The target is a four helix bundle protein from Bacteria candidate phyla, possibly one domain of it.

Target sequence: MFVFEKFPVYQLAEKLSRQIEDCVFNNPDIDFNIKNQLSRALTSITSNIAEGSGKFTGKDKKNFYIIARGSTHECVSLVKTLYNQKFINKEIYTSIYIDFETISKMLTGLIGAMMSR

Starting nanobody, numbered sequentially along the chain: QVQLVESGGGVVQAGGSLRLSCAASGSLSDIILMAWYRQAPGNVRRLVAAIFSQNGAENYEDSVRGRFTISRDNAENTVSLQMNSLKPEDTAIYYCNVMYLNSRTGQLENSWGQGTQVTVSS

Predicted complex (target, then binder):
């Protein structure tokens, strides 16, 4: 078991990826380019958390957590686009939005902890 | 290194409340987050709630959101879990967890409490 697998932020990102698979990737009416962009952004969140956890210095860890937070914001923008286009309903969109906001707050906490050394 | 002591478990009827407490001691300055996990019989240990030290960000498992509240008391170096509207499915051993940065190795590490039993009777 790698330590990053027990990070609450990593686990929430994995849960959210499964939820988005169900409501977005499995919907054939949604544009392939948006699906591809969202897939890359979702993968970037978890990959950068995992890679940052393996770095030696807090500064190097921080850089990867910053990228993960940027990818989180990208996911929000893409999901908001899908909501505005009526591909996901308000209830699902609100749940996804709250979870991404929570991920962003947790990453901010990790970034801050690396800086306050 | 961080040592953890849990308290507050017990037996309660469905709809009742319990407050778990976890006192942390040792090298506390490098704590990243404090959390509660639980393990029901025959299941793996799963996250219940976490609170980040730097900015107080909170995360909750879906089934407890709105019913459980995690909080940290900086003066006592304790983390607490207020559990309201308890259900039989909340029955489990509850474990306190701390994630901290080991500045010697550059690794994030976990410390665990011994666990405290919570039993919710119907």
């Amino acid at each position: 078991m790698f330590v990053f697998e027990k990070f609450p932020v990593y686990q929430l990102a994995e849960k959210l990826s499964r939820q988005i698979e169900d409501c977005v990737f499995n919907n054939p009416d949604i544009d392939f380019n948006i699906k591809n962009q969202l897939s890359r952004a979702l993968t970037s969140i978890t990959s950068n958390i995992a890679e940052g956890s393996g770095k030696f210095t807090g500064k190097d860890k921080k850089n990867f957590y910053i990228i993960a937070r940027g990818s989180t914001h990208e996911c929000v923008s893409l999901v908001k686009t899908l909501y505005n286009q009526k591909f996901i309903n308000k209830e699902i969109y609100t749940s996804i939005y709250i979870d991404f906001e929570t991920i962003s707050k947790m990453l901010t906490g990790l970034i801050g902890a690396m800086m306050s050394r | 290194q961080v040592q953890l002591v849990e308290s507050g478990g017990g037996v309660v009827q469905a709809g009742g409340s319990l407050r778990l407490s976890c006192a942390a001691s040792g090298s506390l300055s490098d704590i990243i987050l404090m959390a509660w996990y639980r393990q029901a019989p025959g299941n793996v240990r799963r996250l219940v709630a976490a609170i980040f030290s730097q900015n107080g960000a909170e995360n909750y498992e879906d089934s407890v959101r709105g019913r459980f509240t995690i909080s940290r008391d900086n003066a006592e170096n304790t983390v607490s879990l207020q559990m309201n509207s308890l259900k039989p499915e909340d029955t489990a051993i509850y474990y306190c967890n701390v994630m901290y940065l080991n500045s010697r190795t550059g690794q994030l590490e976990n410390s665990w409490g011994q666990g405290t039993q919570v039993t919710v009777s119907s």

All statements about binding are inferred from computed structures, and nothing here has been measured.

Round 1 makes the changes M99L and L101F in the binder's CDR3, where M99 rests against target F7 and L101 against target R117. The predicted interaction benefits, and this variant becomes the current lead. Both new side chains keep the same partners, while binder F52 gains contact with target G109. Leucine and phenylalanine may fit these surfaces more snugly, though their contributions cannot be separated.

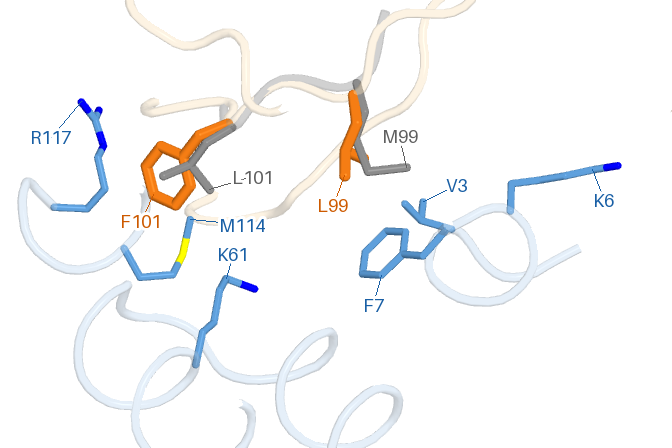
M99L and L101F near target F7 and R117, with old side chains in gray, new ones in orange and target residues in blue. Here and below, any dashes link polar atoms that lie close in one sampled model; only those that persist from model to model count as bonds in the text.

Round 2 tries I32L in CDR1 and F52L in CDR2. I32 grazes target L110, A113 and M114, and F52 lies on target M106, G109 and L110. The variant loses much of its predicted affinity. L32 packs against M114, and L52 keeps M106 and G109 but loses L110. Leucine may be too short to span the patch that phenylalanine covers.

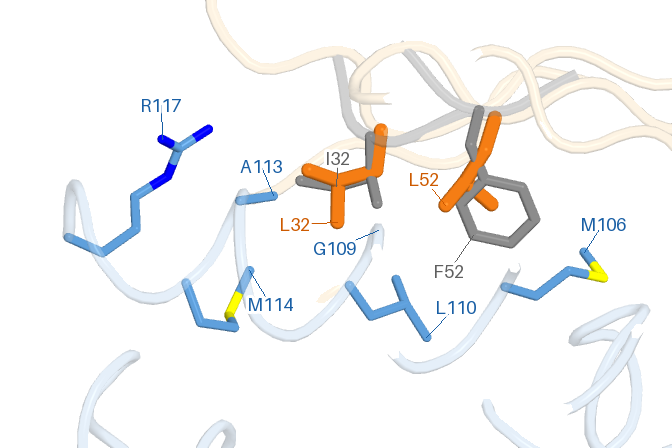
F52L and I32L beside target M106, G109, L110 and M114.

Round 3 introduces S103Y, T105M and N110M in CDR3. S103 and T105 have no stable partner, and N110 only brushes target V3 and K6. Relative to the current lead, the modelled association is greatly weakened. No reliable pose emerges, and the sparse original contacts do not explain why.

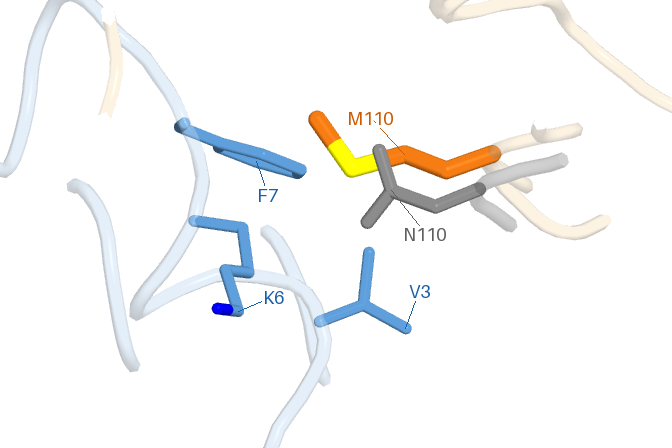
N110M near target V3, K6 and F7.

Round 4 combines A57V in CDR2 with S103R and L108F in CDR3. A57 sits against target K105, S103 makes no lasting contact, and L108 rests on target F7. The prediction classes this mutant as strongly affinity-reducing, and it cannot be placed with confidence. Branched valine might crowd the helix where alanine fits, but no change is tested alone.

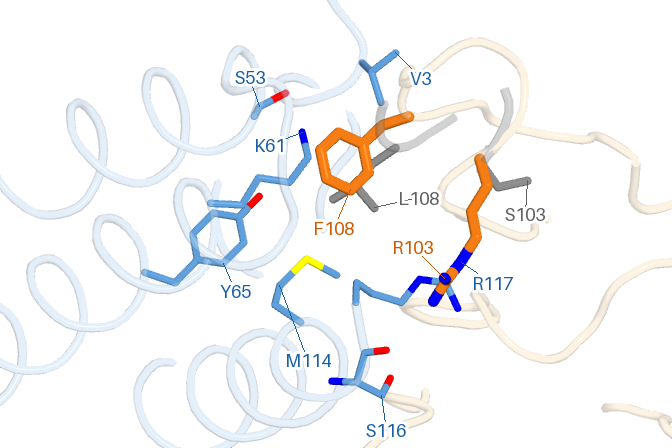
L108F and S103R laid onto the earlier pose, near target Y65, M114 and R117.

Round 5 makes F52H and N55R in CDR2. F52 covers target M106, G109 and L110, and N55 hydrogen-bonds to the backbone of target K105. With these changes, binding would probably be severely compromised. The pose becomes uncertain. Histidine may be too polar for that patch, and arginine would bring positive charge close to a lysine.

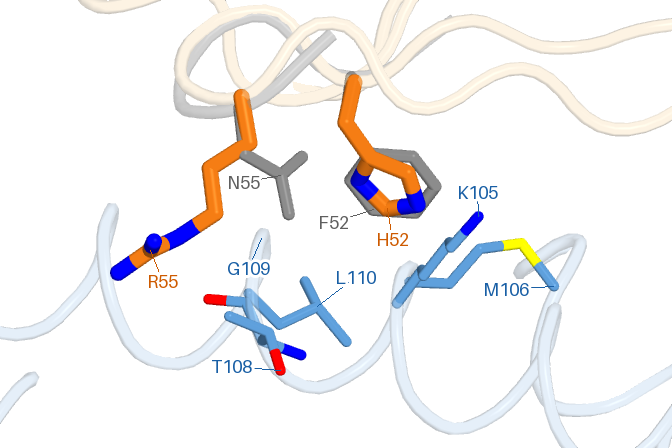
F52H and N55R laid onto the earlier pose, beside target K105, M106 and L110.

Round 6 brings I32W, F101Q and N110Y. I32 lightly touches target L110, A113 and M114, F101 leans on target R117, and N110 skims target V3 and K6. The predicted interaction suffers heavily, leaving no dependable pose. The added rings may lack room, or glutamine may replace the phenyl ring's packing poorly.

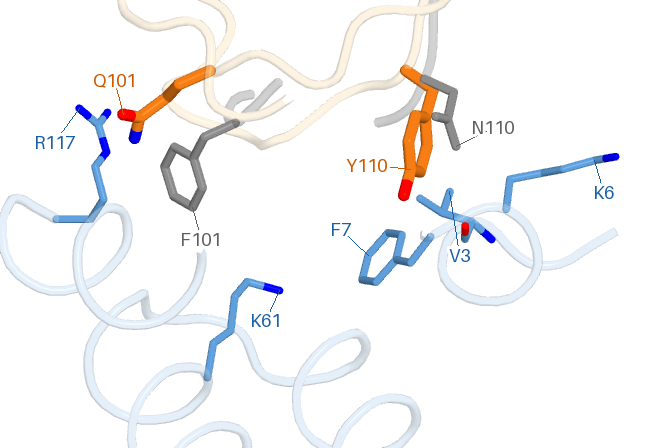
N110Y and F101Q laid onto the earlier pose, near target K6 and R117.

Round 7 pairs F52N with F101V, replacing the ring on target M106, G109 and L110 and the ring on target R117. The variant is predicted to lose affinity sharply and has no convincing placement. Both replacements are smaller and asparagine is polar, so lost hydrophobic packing is a plausible cause.

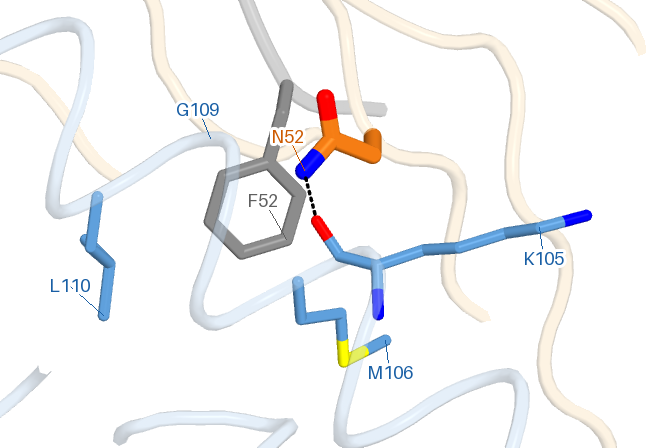
F52N beside target M106, G109 and L110.

Round 8 tests F52Y, T105E and G106L. F52 occupies the patch around target M106, T105 has no steady partner, and the backbone of G106 hydrogen-bonds to target K61. Against the current lead, the computed association is much weaker, with no trustworthy pose. Tyrosine's hydroxyl may be hard to bury, and the loop may need glycine's conformational freedom.

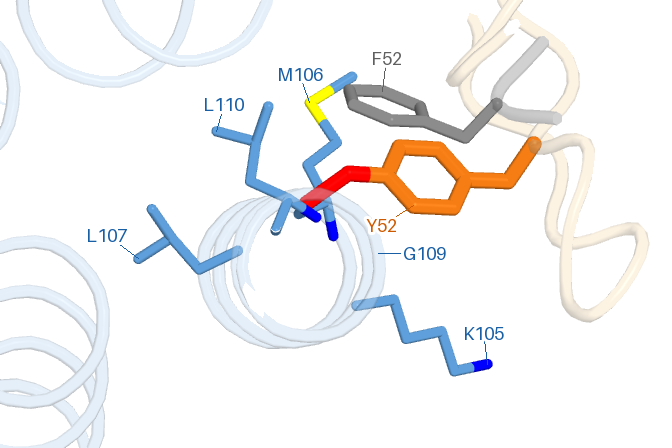
F52Y beside target K105, M106, G109 and L110.

Round 9 makes F52W, N59T and L108W. F52 contacts target M106, G109 and L110, N59 in CDR2 contacts target T102 and M106, and L108 contacts target F7. This mutant is classed as strongly affinity-reducing in the prediction. Its position on the target is unresolved. Either tryptophan could be too large, and threonine could disturb the packing on M106.

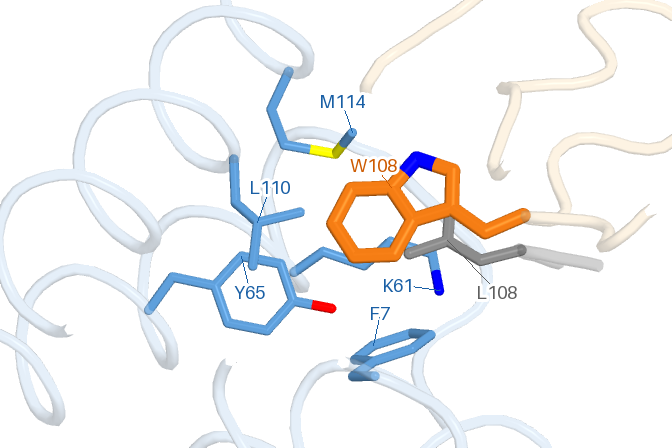
L108W near target F7, K61, Y65 and M114.

Round 10 couples F52Y, on the patch around target M106, with S103L, at a position with no regular partner. Binding would probably be badly impaired by this pair. Again no pose is reliable. Both tyrosine variants fare alike with different companions, which suggests, without proving it, that the patch dislikes a hydroxyl.

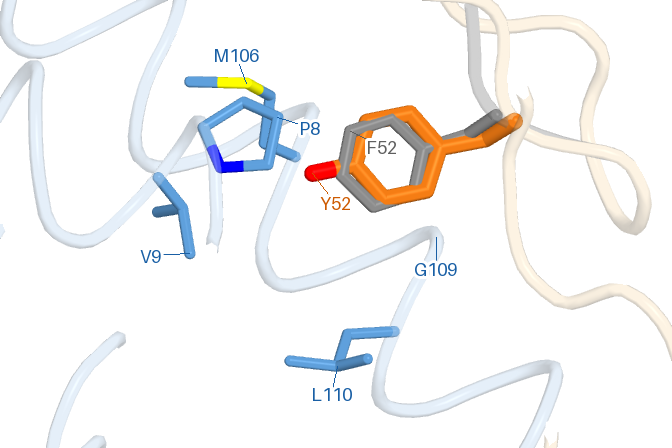
F52Y near target P8, M106, G109 and L110.

Round 11 tries N55D and, in CDR3, E109P. N55 bonds to the backbone of target K105, while E109 just reaches target V3. The modelled interaction suffers greatly, and the binder finds no secure placement. Aspartate cannot donate a hydrogen bond as asparagine does, and proline may distort CDR3.

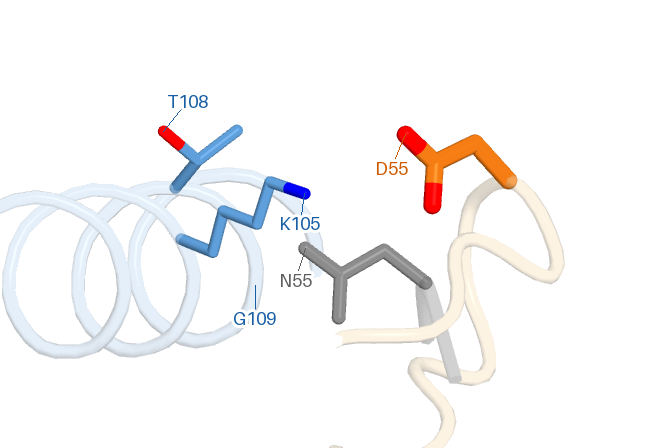
N55D beside target K105, T108 and G109.

Round 12 changes neighbors in CDR2, A57S and E58L. A57 packs against target K105, and E58 grazes target T102. The variant's expected affinity falls steeply, with no confident structure for the complex. Serine adds polarity at a close contact and leucine removes a charge, but the contacts do not settle which matters.

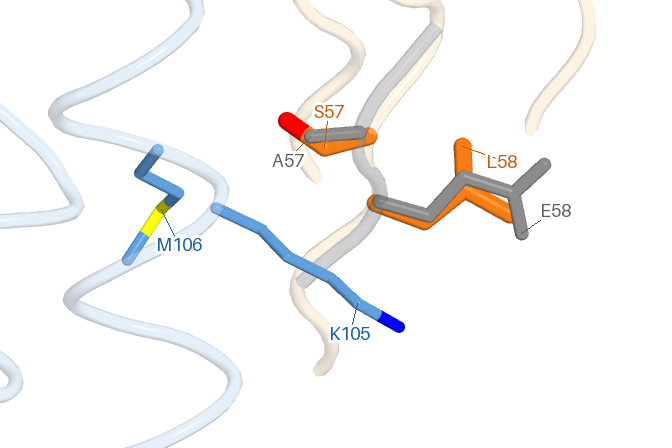
A57S and E58L near target K105 and M106.

Round 13 makes A57M, L99M and N110I. A57 meets target K105, L99 meets target F7, and N110 brushes target V3 and K6. Compared with the current lead, the predicted association weakens drastically and the pose is indeterminate. The starting design accommodated M99, so suspicion falls more on bulk at binder position 57 or a hydrophobic residue beside K6.

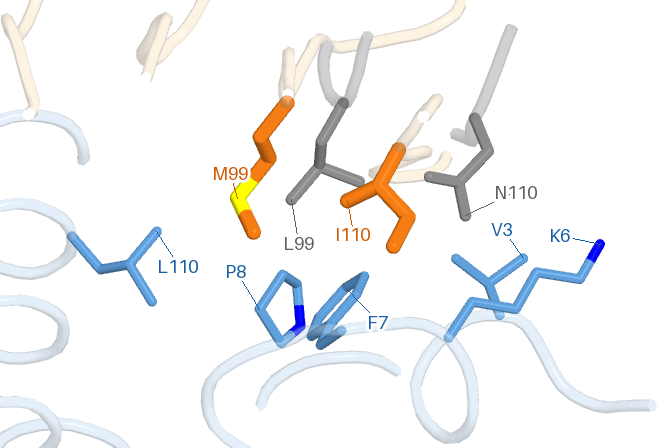
N110I and L99M near target V3, K6 and F7.

Round 14 places prolines in CDR3, S103P and G106P. S103 has no consistent contact, and G106 bonds through its backbone to target K61. The predicted classification is affinity-reducing. P103 remains unengaged, P106 packs on target F56, and binder Q107 takes up a hydrogen bond to K61. These contacts apparently do not repay the lost backbone bond or the constraints on the loop.

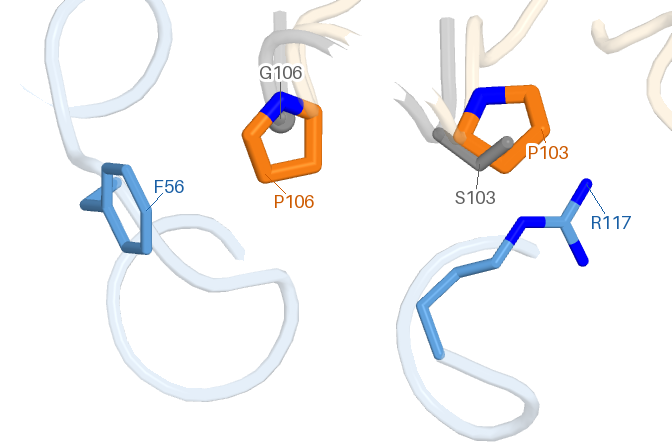
G106P and S103P near target F56 and R117.

Round 15 tests N55S and E109Q, altering the residue bonded to the backbone of target K105 and one that skims target V3. Binding would probably be greatly compromised, and no credible pose is obtained. Serine may be too short to keep the bond. Every replacement of N55 fares poorly, although each comes with another change.

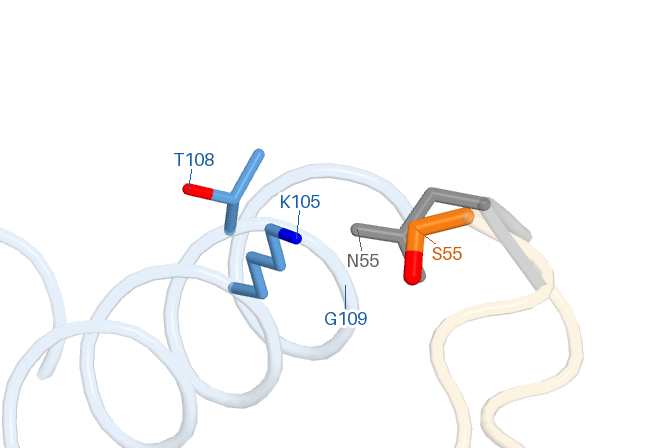
N55S laid onto the earlier pose, beside target K105, T108 and G109.

Round 16 combines F52M and S103R. F52 lies across target M106, G109 and L110, and S103 has no stable partner. The predicted interaction benefits, making this the current lead. M52 keeps the whole patch, perhaps because methionine is hydrophobic, flexible and longer than leucine. R103 approaches the like charge of target R117, which does not explain a gain. Binder framework residue R65 forms a salt bridge with target D99, which may help, although it also nears the positive target K15.

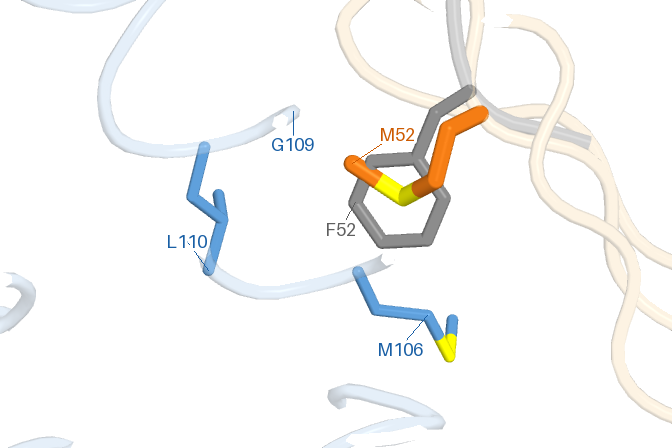
F52M beside target M106, G109 and L110.

Round 17 makes Q107E, L108F and N110E in CDR3. Q107 lightly touches target S53, K55, F56 and K61, L108 rests on target F7, and N110 grazes target V3 and K6. The variant gains predicted affinity and becomes the current lead. E107 has no steady contact, but F108 nestles among target V3, F7, S53, K61, Y65, L110 and M114, and E110 forms a salt bridge with target K6. Binder F101 shifts from target R117 to G58 and K61, and binder R103 hydrogen-bonds to the backbone of target A113.

A better-filled pocket and a complementary charge probably contribute together. With R103 and F108 both accommodated here, A57V becomes the likeliest cause of the loss in round 4.

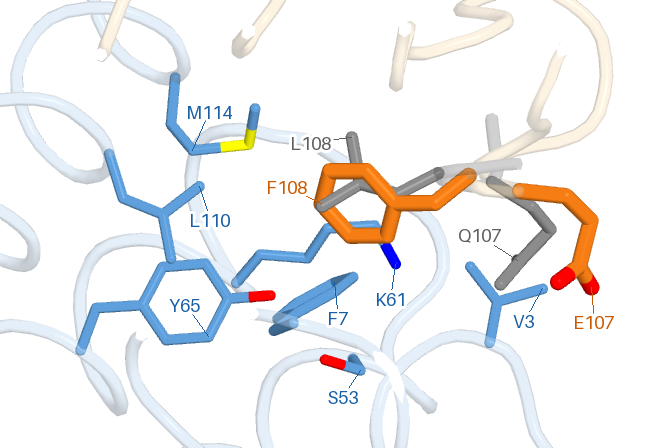
L108F and Q107E near target F7, K61, Y65 and M114.

Round 18 tries S29E in CDR1 and A50G in CDR2. S29 has no lasting partner, and A50 packs against target P8. Relative to the current lead, the modelled association weakens. Neither new residue makes a stable contact, and binder F108 loses target V3. Removing alanine's methyl group probably leaves a gap against P8.

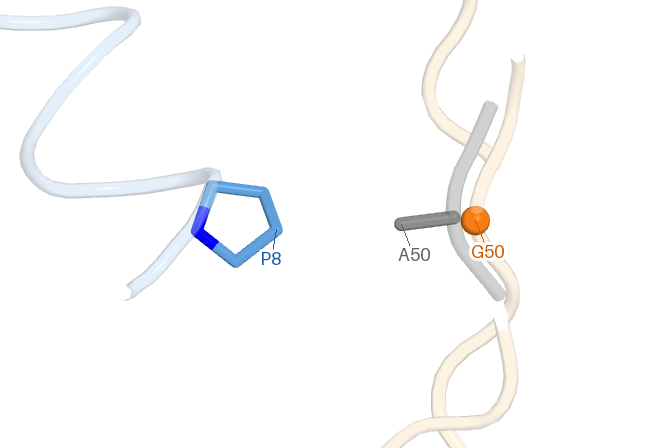
A50G beside target P8.

The best design overall comes from round 17 and carries M99L, L101F, F52M, S103R, Q107E, L108F and N110E. It is predicted to bind far better than the starting nanobody, with a confidently modelled interface.

Its sequence: QVQLVESGGGVVQAGGSLRLSCAASGSLSDIILMAWYRQAPGNVRRLVAAIMSQNGAENYEDSVRGRFTISRDNAENTVSLQMNSLKPEDTAIYYCNVLYFNRRTGEFEESWGQGTQVTVSS

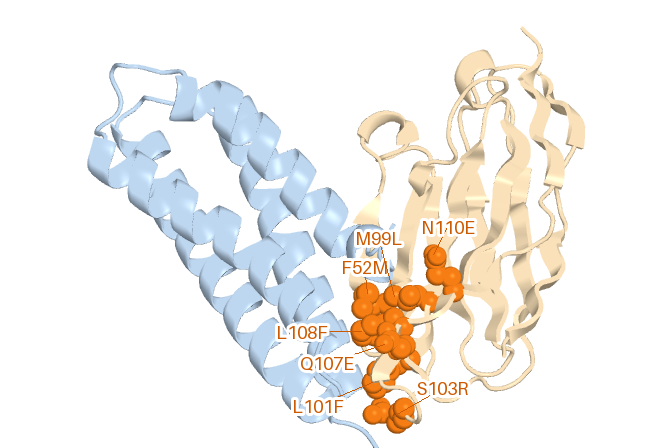
The final complex, with the target in pale blue, the binder in pale orange and side chains that differ from the start as orange spheres.

The predictions favor hydrophobic packing on this target. Binder L33, L47 and A50 cover target P8, and binder L99 meets target F7. Binder F108 fills the pocket around target F7, Y65, L110 and M114, with F101 nearby on target G58, K61 and M114. The patch of target M106, G109 and L110 appears to suit methionine or phenylalanine at binder position 52.

Around this packing, the predictions favor keeping binder N55 for the backbone of target K105, a small A57 against the same helix, and G106 for its backbone bond to target K61. Binder R103 reaches the backbone of target A113 and S116. Binder E110, D62 and R65 supply opposite charges for target K6, K15 and D99, respectively.

The disfavored variants carry polar, shorter or oversized residues at binder position 52, replacements of N55 or A57, tryptophan at 108, glycine at 50, or prolines in CDR3. Since every round combines changes, these are patterns to be wary of, and none is an isolated effect.